# Fitting a nanobody to a surface of leucines and charges

How does a binder cover exposed hydrocarbon when charged groups sit right beside it? That is the problem at this mostly helical site on a transcriptional regulatory protein from Ahrensiaceae. Leucine, proline and methionine favor burial, while their arginine, lysine and glutamate neighbors need polar partners to replace any water they lose.

Target sequence: MSKVAERKARLHEQLIEAAETRIEAHSVGRLHARDLAADVGCSIGTIYNLFDDLDALILHVSFRTLKRIDTVMAESIADTGETEPLAHMVTLGRTYCDFAVTNRNLWGALFEHALPADYPLPGWVLEGQLSLFRHIEKPLTHYMKGSDPMLVGRTARSLFSMVHGMVSLSLERRVSGVNLDMLNEQTEFMIRTFVKGLEAS

Starting nanobody: DVQLVESGGGLVQPGGSLRLSCAASESIDDWLYPAWYRQGPGEQRELVAVISYSGSLFYADSVKGRFTISRDNAKNMVYLLMSNLRPEDTAVYYCNRDFEDPWGQGTQVTVSS

A model of the two together, with the target as the first chain:
Amino acid sequence: MSKVAERKARLHEQLIEAAETRIEAHSVGRLHARDLAADVGCSIGTIYNLFDDLDALILHVSFRTLKRIDTVMAESIADTGETEPLAHMVTLGRTYCDFAVTNRNLWGALFEHALPADYPLPGWVLEGQLSLFRHIEKPLTHYMKGSDPMLVGRTARSLFSMVHGMVSLSLERRVSGVNLDMLNEQTEFMIRTFVKGLEAS
Amino acid sequence: DVQLVESGGGLVQPGGSLRLSCAASESIDDWLYPAWYRQGPGEQRELVAVISYSGSLFYADSVKGRFTISRDNAKNMVYLLMSNLRPEDTAVYYCNRDFEDPWGQGTQVTVSS
Repeated sequence: MSKVAERKARLHEQLIEAAETRIEAHSVGRLHARDLAADVGCSIGTIYNLFDDLDALILHVSFRTLKRIDTVMAESIADTGETEPLAHMVTLGRTYCDFAVTNRNLWGALFEHALPADYPLPGWVLEGQLSLFRHIEKPLTHYMKGSDPMLVGRTARSLFSMVHGMVSLSLERRVSGVNLDMLNEQTEFMIRTFVKGLEAS
Repeated sequence: DVQLVESGGGLVQPGGSLRLSCAASESIDDWLYPAWYRQGPGEQRELVAVISYSGSLFYADSVKGRFTISRDNAKNMVYLLMSNLRPEDTAVYYCNRDFEDPWGQGTQVTVSS
């Protein structure tokens, strides 16, 4: 790698780190190239030599957030030694809620920032997105043993959507949302009730 | 630990085709995300294709329309059919279970005239 290529790689990483810090502090909606240029000590033109647009930069930050969620979910199961599938699913749900509350702005950049419909997604984005769903699908295959695999996949996405909706409404403090203090308890209740419904089927 | 053995690589001309195979040492019936990765010279390993437990297919944009992943659960095999190959597809190709360790030795694909 040439000295020019090494300098570009360091600056690329510095910009991602600066963007993450700004998003964490002020949300994605207040991210501006001008501020990032000042943070890193480079020109706005230099940013756009390294990234096609701010959405590309935000996508890199969102990948780091996906990896953090994946790590926290894997650690929560390993730390508890939890092997019972329902308890496993409850732990994942509570862990997701806790992550979103603790990392509100990074979570928002990941799940609520709109990209153009035809925005190209690199393979590492695909990996990050699919990696999160495997955590839900693993215990769910226990309860849906013998079911159509397509139904298992759709059920995992439905369960995520329900938990995500509860988290999103609670974080925005909407009248329709569960109080933040009750979010973990209501998430657990919803998951246990849902699984009881699967068992009755 | 599962053992993964990749095969089917080789030297091919641009525009050519290859079929990669991955033999798993265990049943793949419950694999959630059988996948193929590749690693070019001096590059990081990158995801290329995934076939989910439900049979949904996902591809990196760089290979979409040219590569096809499939699985044969009866034979414990995962495949990657590569068509219209380009020099930039030159890499060591690895199969993988669910984006986690372990990894096999990989199989070299070289696209050169």

All structures and binding outcomes here are computed predictions, not measurements. Each design is built from and compared with the working design, initially the starting nanobody. Numbering runs sequentially along each chain, and mutations are always in the binder's framework or its recognition loops, the CDRs.

## Y33K and Y59L

With Y33K in CDR1 and Y59L in CDR2, predicted binding is much weaker. The binder's Tyr33 lies against target Leu130, Arg134 and Glu137 and hydrogen-bonds to the glutamate, while its Tyr59 only grazes target Leu126. The mutant cannot be placed reliably. Losing the well-connected Tyr33 is the likelier cause, although this pair cannot establish that.

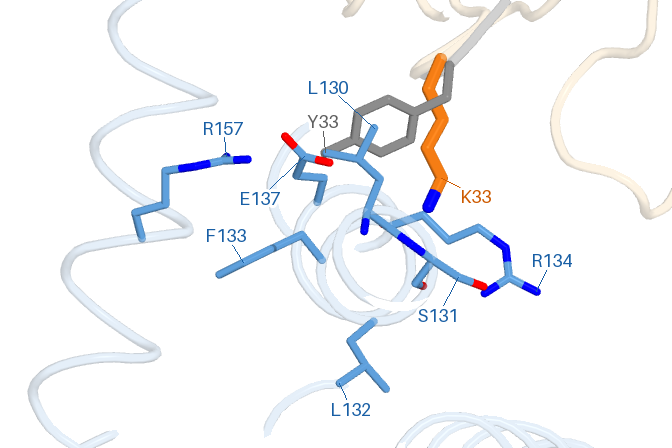
Y33K laid onto the earlier pose near target Leu130, Arg134 and Glu137, with the old side chain gray, the new one orange and target residues blue. Only one of the repeated predictions is pictured each time, with dashes for its possible hydrogen bonds; some don't hold up in repeat predictions, and the text doesn't count them.

## D98N

The CDR3 mutation D98N gives a poorer predicted binder. Aspartate makes only slight contact with target Arg134, whereas asparagine gains a hydrogen bond to it involving the backbone. The mutation also removes a negative charge beside a positive one, which may cost more than the new bond returns.

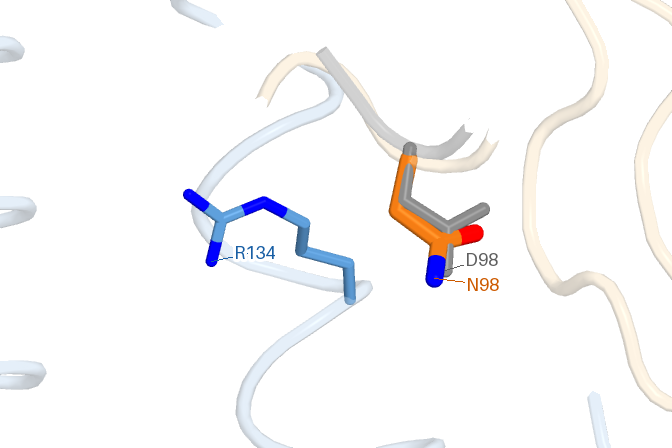
D98N beside target Arg134.

## S54D and F58L

Combining S54D and F58L in CDR2 makes predicted binding much stronger, and this becomes the working design. Both positions actually loosen their contacts, 54 with target Met150 and 58 with target Leu126 and Leu130.

Elsewhere, binder Tyr33 gains a hydrogen bond to target Arg157. Binder Leu32 trades target Lys138 for Pro149, binder Tyr53 moves from target Pro149 to Met150, and binder Asp61 loses a hydrogen bond to the backbone of target Leu121. The nanobody may be settling into a better position, but neither mutation can be credited alone.

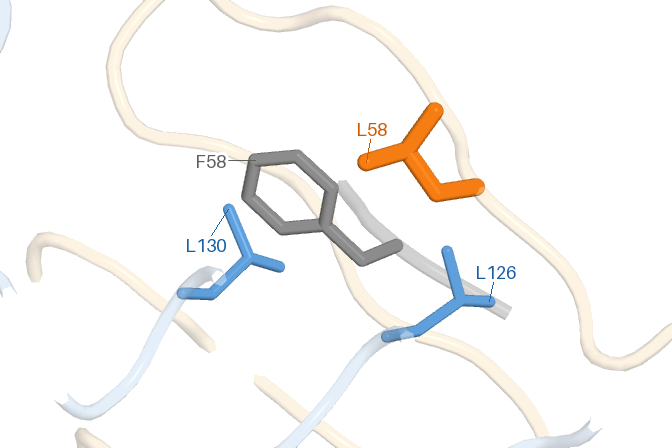
F58L with target Leu126 and Leu130.

## Y53G

The design carrying Y53G in CDR2 is predicted to bind far worse. Tyrosine spans target Met150, Gly153, Arg154 and Arg157, a patch that glycine only skims. Binder Asp54 and Leu58 pick up contacts, but binder Glu100 loses its salt bridge to target Lys138. A broad ring probably suits the space over the target's glycine, and removing it may also make the loop floppier.

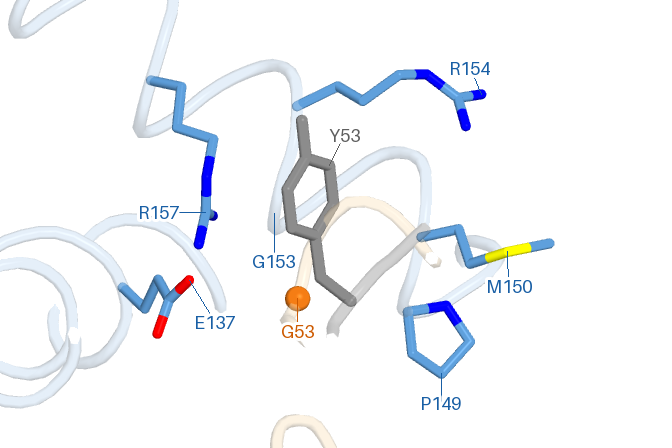
Y53G facing target Met150, Gly153, Arg154 and Arg157.

## L32P and F99L

Together, L32P in CDR1 and F99L in CDR3 sharply weaken predicted binding. Binder Leu32 rests on target Glu137 and Pro149, whereas proline makes no lasting contact. At position 99, leucine keeps target Leu130 but gives up Ser131. Binder Tyr53 also slides off target Met150, Arg154 and Arg157 onto nearby residues. Lost packing or proline's restricted backbone could be responsible.

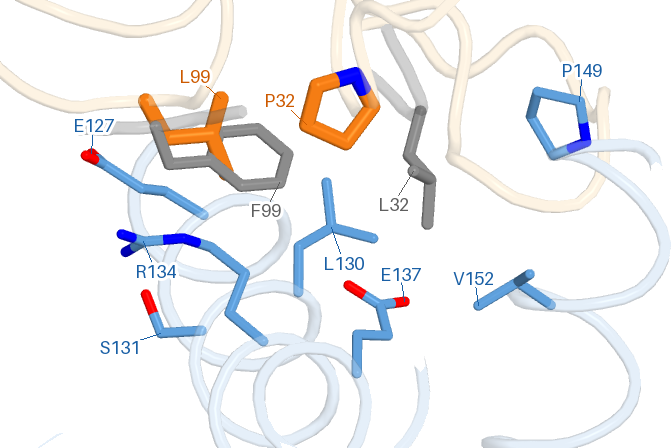
L32P and F99L with target Leu130, Ser131, Glu137 and Pro149.

## Y53K and Y59R

Introducing Y53K and Y59R into CDR2 yields a much poorer predicted binder. Binder Tyr53 covers the patch around target Arg154 and Arg157, while binder Tyr59 brushes target Leu121 and Leu126. No dependable pose emerges for the mutant. Swapping a ring for a positive charge beside arginines is plausibly unfavorable, though Y59R may contribute too.

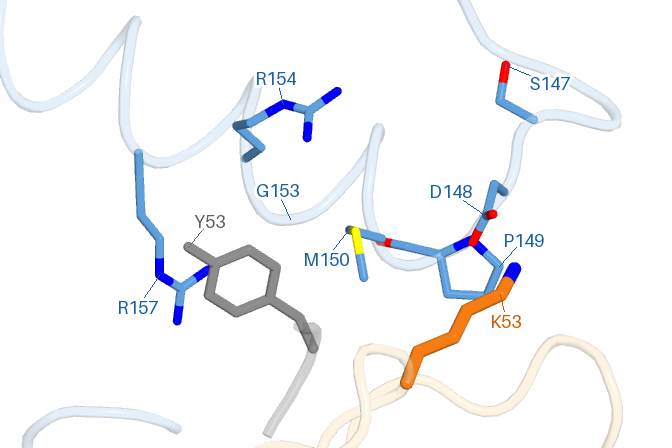
Y53K superimposed on the earlier pose near target Met150, Arg154 and Arg157.

## S52W and Y53I

With the CDR2 mutations S52W and Y53I, the nanobody is predicted to bind much worse. Where serine hardly reaches target Leu130, tryptophan presses against Leu130, Phe133 and Arg157. Isoleucine meets target Pro149 and Met150 but leaves the rest of the tyrosine's patch.

CDR1 gains some packing, yet binder Tyr33, Tyr37 and Asp61 lose hydrogen bonds to target Arg157, Glu127 and Leu121, respectively. The added burial apparently fails to make up for the disrupted polar contacts.

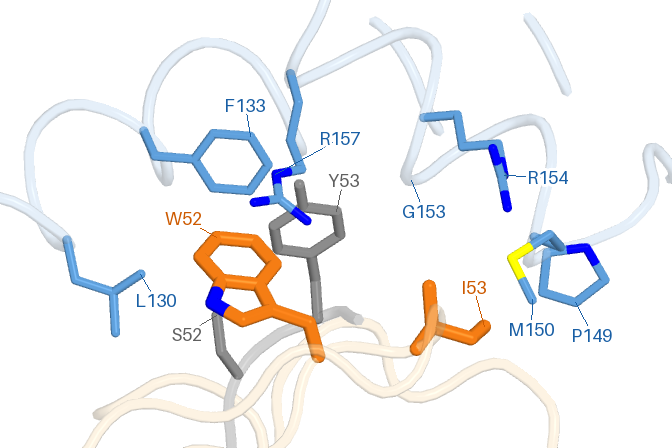
S52W and Y53I among target Leu130, Phe133, Pro149, Met150 and Arg157.

## E100L

After E100L in CDR3, predicted binding is far weaker. The glutamate forms salt bridges with target Arg134 and Lys138, and the leucine variant has no trustworthy placement. Hydrocarbon cannot balance these positive charges, so the result suggests that charge pairing helps anchor this loop.

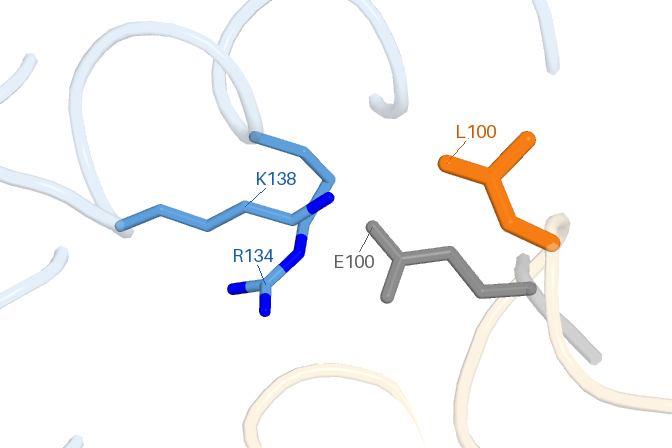
E100L overlaid on the earlier pose beside target Arg134 and Lys138.

## Y59L

On its own, Y59L in CDR2 leaves predicted binding about the same and is not kept. Both side chains lightly touch target Leu121 and Leu126. This tolerance points toward Y33K as the trouble in the earlier pair, although the working design has changed since then.

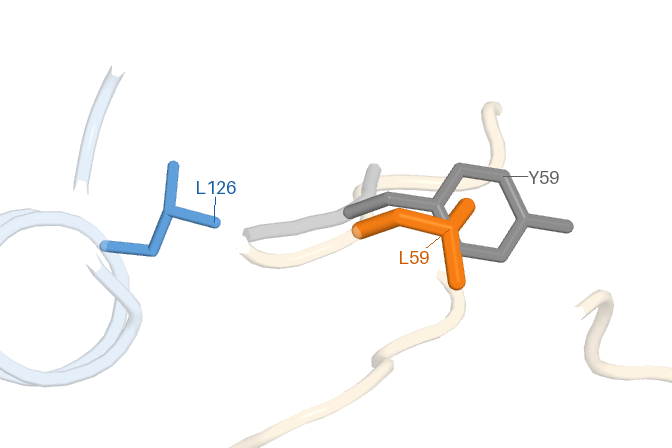
Y59L near target Leu126.

## L32F

The CDR1 mutation L32F produces a better predicted binder and joins S54D and F58L in the working design. Phenylalanine retains leucine's contacts with target Glu137 and Pro149 and adds Arg134 and Val152. The larger ring seems to fill this space more completely. Charged neighbors need not exclude it, because their side chains also offer stretches of hydrocarbon.

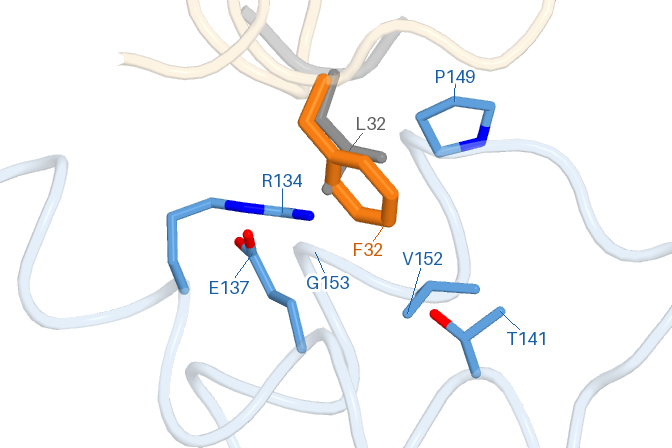
L32F amid target Arg134, Glu137, Pro149 and Val152.

## I28V and D29S

Pairing I28V with D29S in CDR1 has little effect on predicted binding, so the working design stays. Neither residue at position 28 holds a contact with the target, and both at position 29 merely graze target Pro149. There appears to be little to gain or lose through these substitutions.

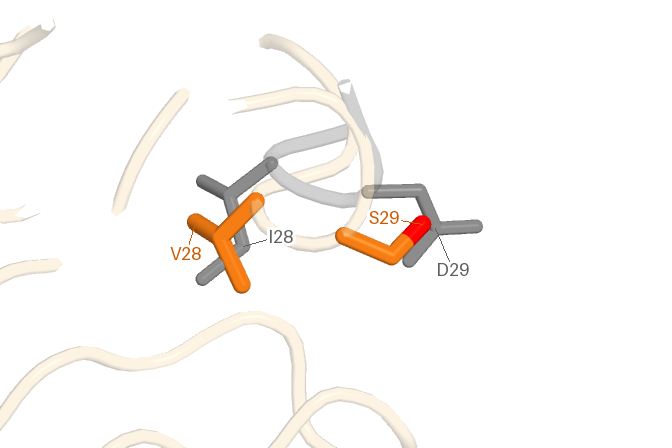
I28V and D29S, with no target residue close enough to draw.

## F32V

With F32V in CDR1, the design is predicted to bind far worse. Valine loses the ring's contacts with target Pro149 and Val152 and scarcely reaches Arg134 and Glu137. Binder Glu100 also loses its salt bridge to target Arg134. The order of phenylalanine, leucine and valine suggests that this position needs reach as well as hydrophobicity.

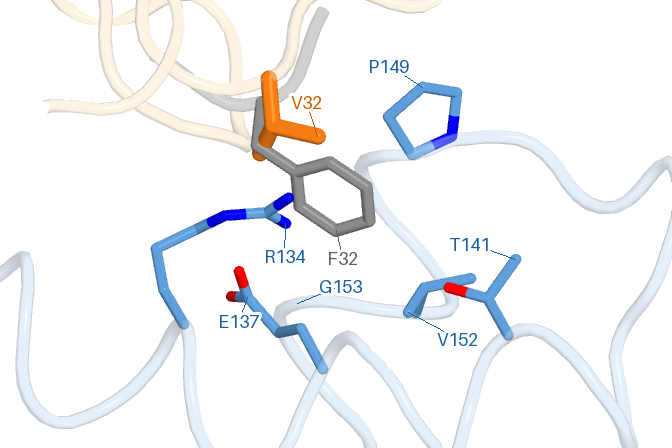
F32V with target Arg134, Glu137, Pro149 and Val152.

## V50A

V50A in CDR2 weakens predicted binding. Valine sits against target Leu130, which alanine only just reaches. Binder Leu58 now leans on that leucine and binder Phe99 meets target Glu127, but these additions seem not to replace the direct fit between the original nonpolar side chains.

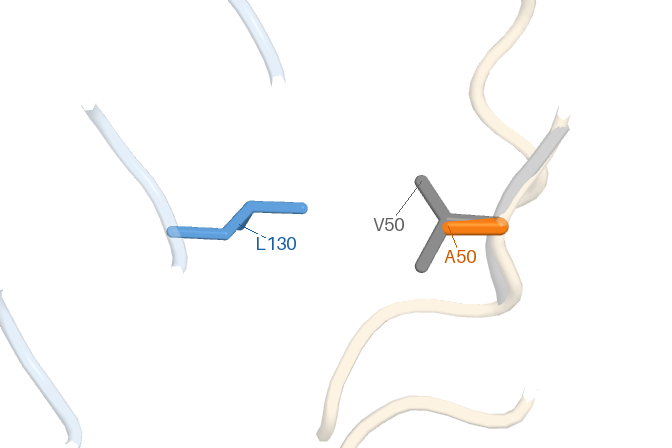
V50A next to target Leu130.

## D29I

The design with D29I in CDR1 is predicted to bind about as well as before and is not carried forward. Isoleucine, like aspartate, makes only glancing contact with target Pro149. Even exchanging a charge for hydrocarbon appears to matter little at this peripheral position.

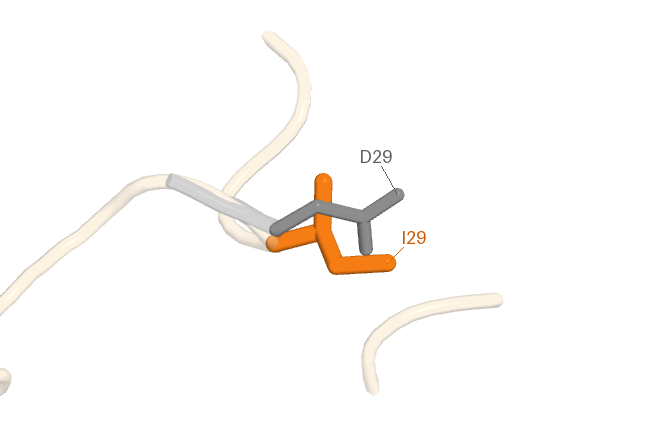
D29I, with no target residue near enough to be shown.

## F32L and Y53F

Making F32L in CDR1 and Y53F in CDR2 gives a poorer predicted binder. Leucine keeps target Glu137, Pro149 and Val152 but loses Arg134, and binder Tyr33 comes off target Leu130. Phenylalanine at position 53 covers the same residues as tyrosine. Undoing L32F could explain the decline, so the value of the tyrosine's hydroxyl remains unsettled.

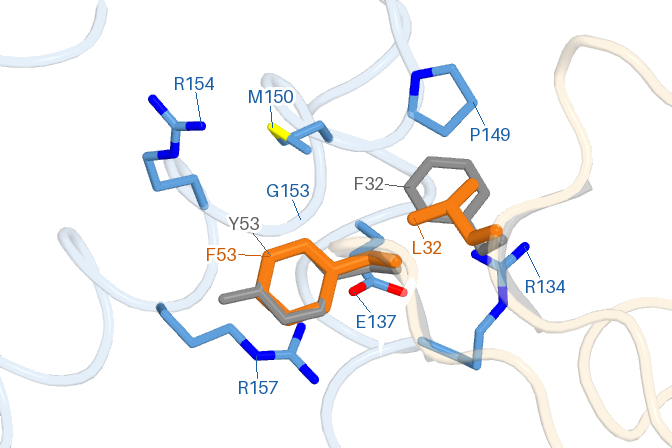
F32L and Y53F with target Arg134, Glu137, Pro149, Met150 and Arg157.

## V50W and F99N

When V50W in CDR2 accompanies F99N in CDR3, predicted binding is much weaker. Both original residues cover target Leu130, and the phenylalanine also meets target Ser131. The mutant's pose is too uncertain to interpret. Tryptophan may crowd the site, asparagine may leave the leucine poorly covered, or both.

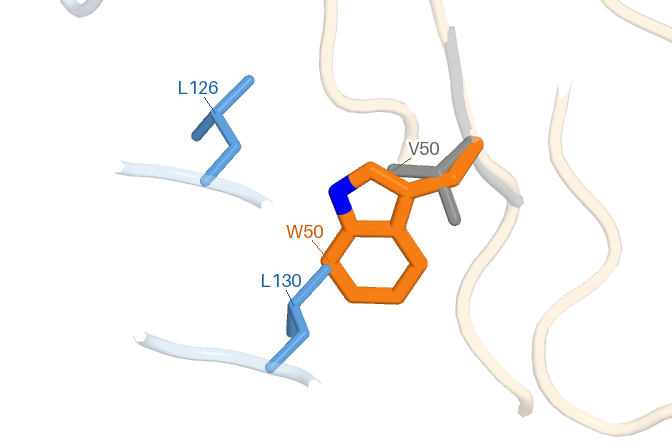
V50W placed on the earlier pose beside target Leu126 and Leu130.

## D29N and D30I

The CDR1 pair D29N and D30I makes a far poorer predicted binder. Both positions only brush target Pro149 before and after, so the contacts do not explain the result. Since position 29 tolerates serine and isoleucine, suspicion falls on D30I or the combined loss of negative charge.

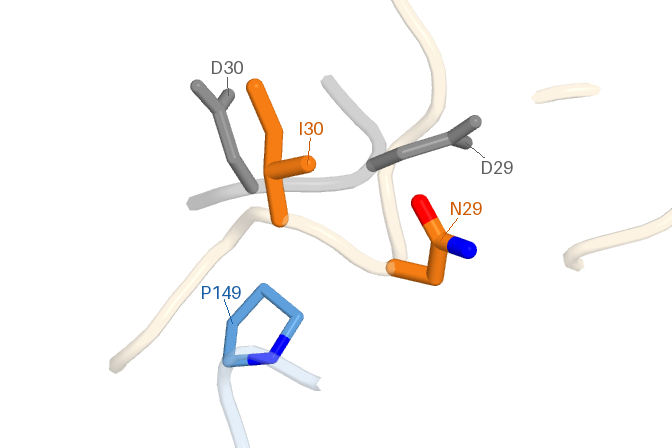
D29N and D30I near target Pro149.

## The design with L32F, S54D and F58L

The best design overall carries L32F, S54D and F58L. Its predicted binding is much stronger than the starting nanobody's, and its interface is modelled with confidence.

Final sequence: DVQLVESGGGLVQPGGSLRLSCAASESIDDWFYPAWYRQGPGEQRELVAVISYDGSLLYADSVKGRFTISRDNAKNMVYLLMSNLRPEDTAVYYCNRDFEDPWGQGTQVTVSS

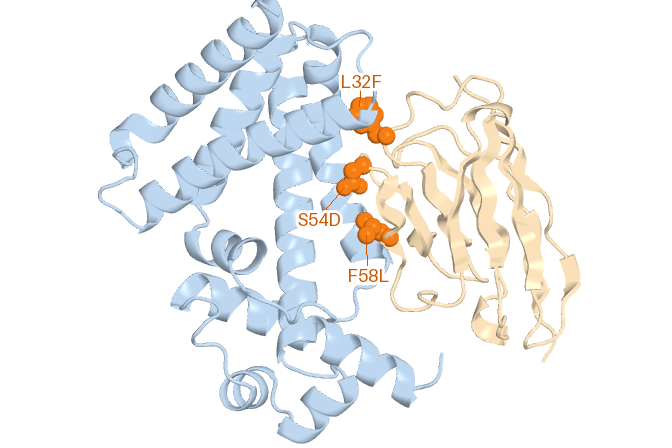
The final complex, with the target pale blue, the binder pale orange and the side chains changed by L32F, S54D and F58L as orange spheres.

## What this target wants from a binder

The predictions favor aromatic rings across the site: binder Phe32 between target Arg134 and Val152, and binder Tyr53 over target Gly153 and its neighbors. Binder Tyr33 combines packing with hydrogen bonds to target Glu137 and Arg157. Nonpolar cover for target Leu130 comes from binder Val50 and Phe99, and the binder's Asp54 and Leu58 are favored as a pair.

Target Arg134 and Lys138 appear to want acidic partners. In the final model, binder Glu100 forms salt bridges with both, and binder Asp98 with the arginine. The framework also takes part, though its contacts are untested: binder Tyr37 hydrogen-bonds to target Glu127, binder Leu47 rests on target Leu126, and the backbone of binder Asp61 pairs with that of target Leu121.

The predictions argue against shrinking binder positions 32, 50 or 53, or neutralizing 98 or 100. Paired mutations also suggest caution with lysine at 33 or 53 and with removing the acids at 29 and 30 together. Positions 28, 29 and 59 otherwise appear to offer some room for variation.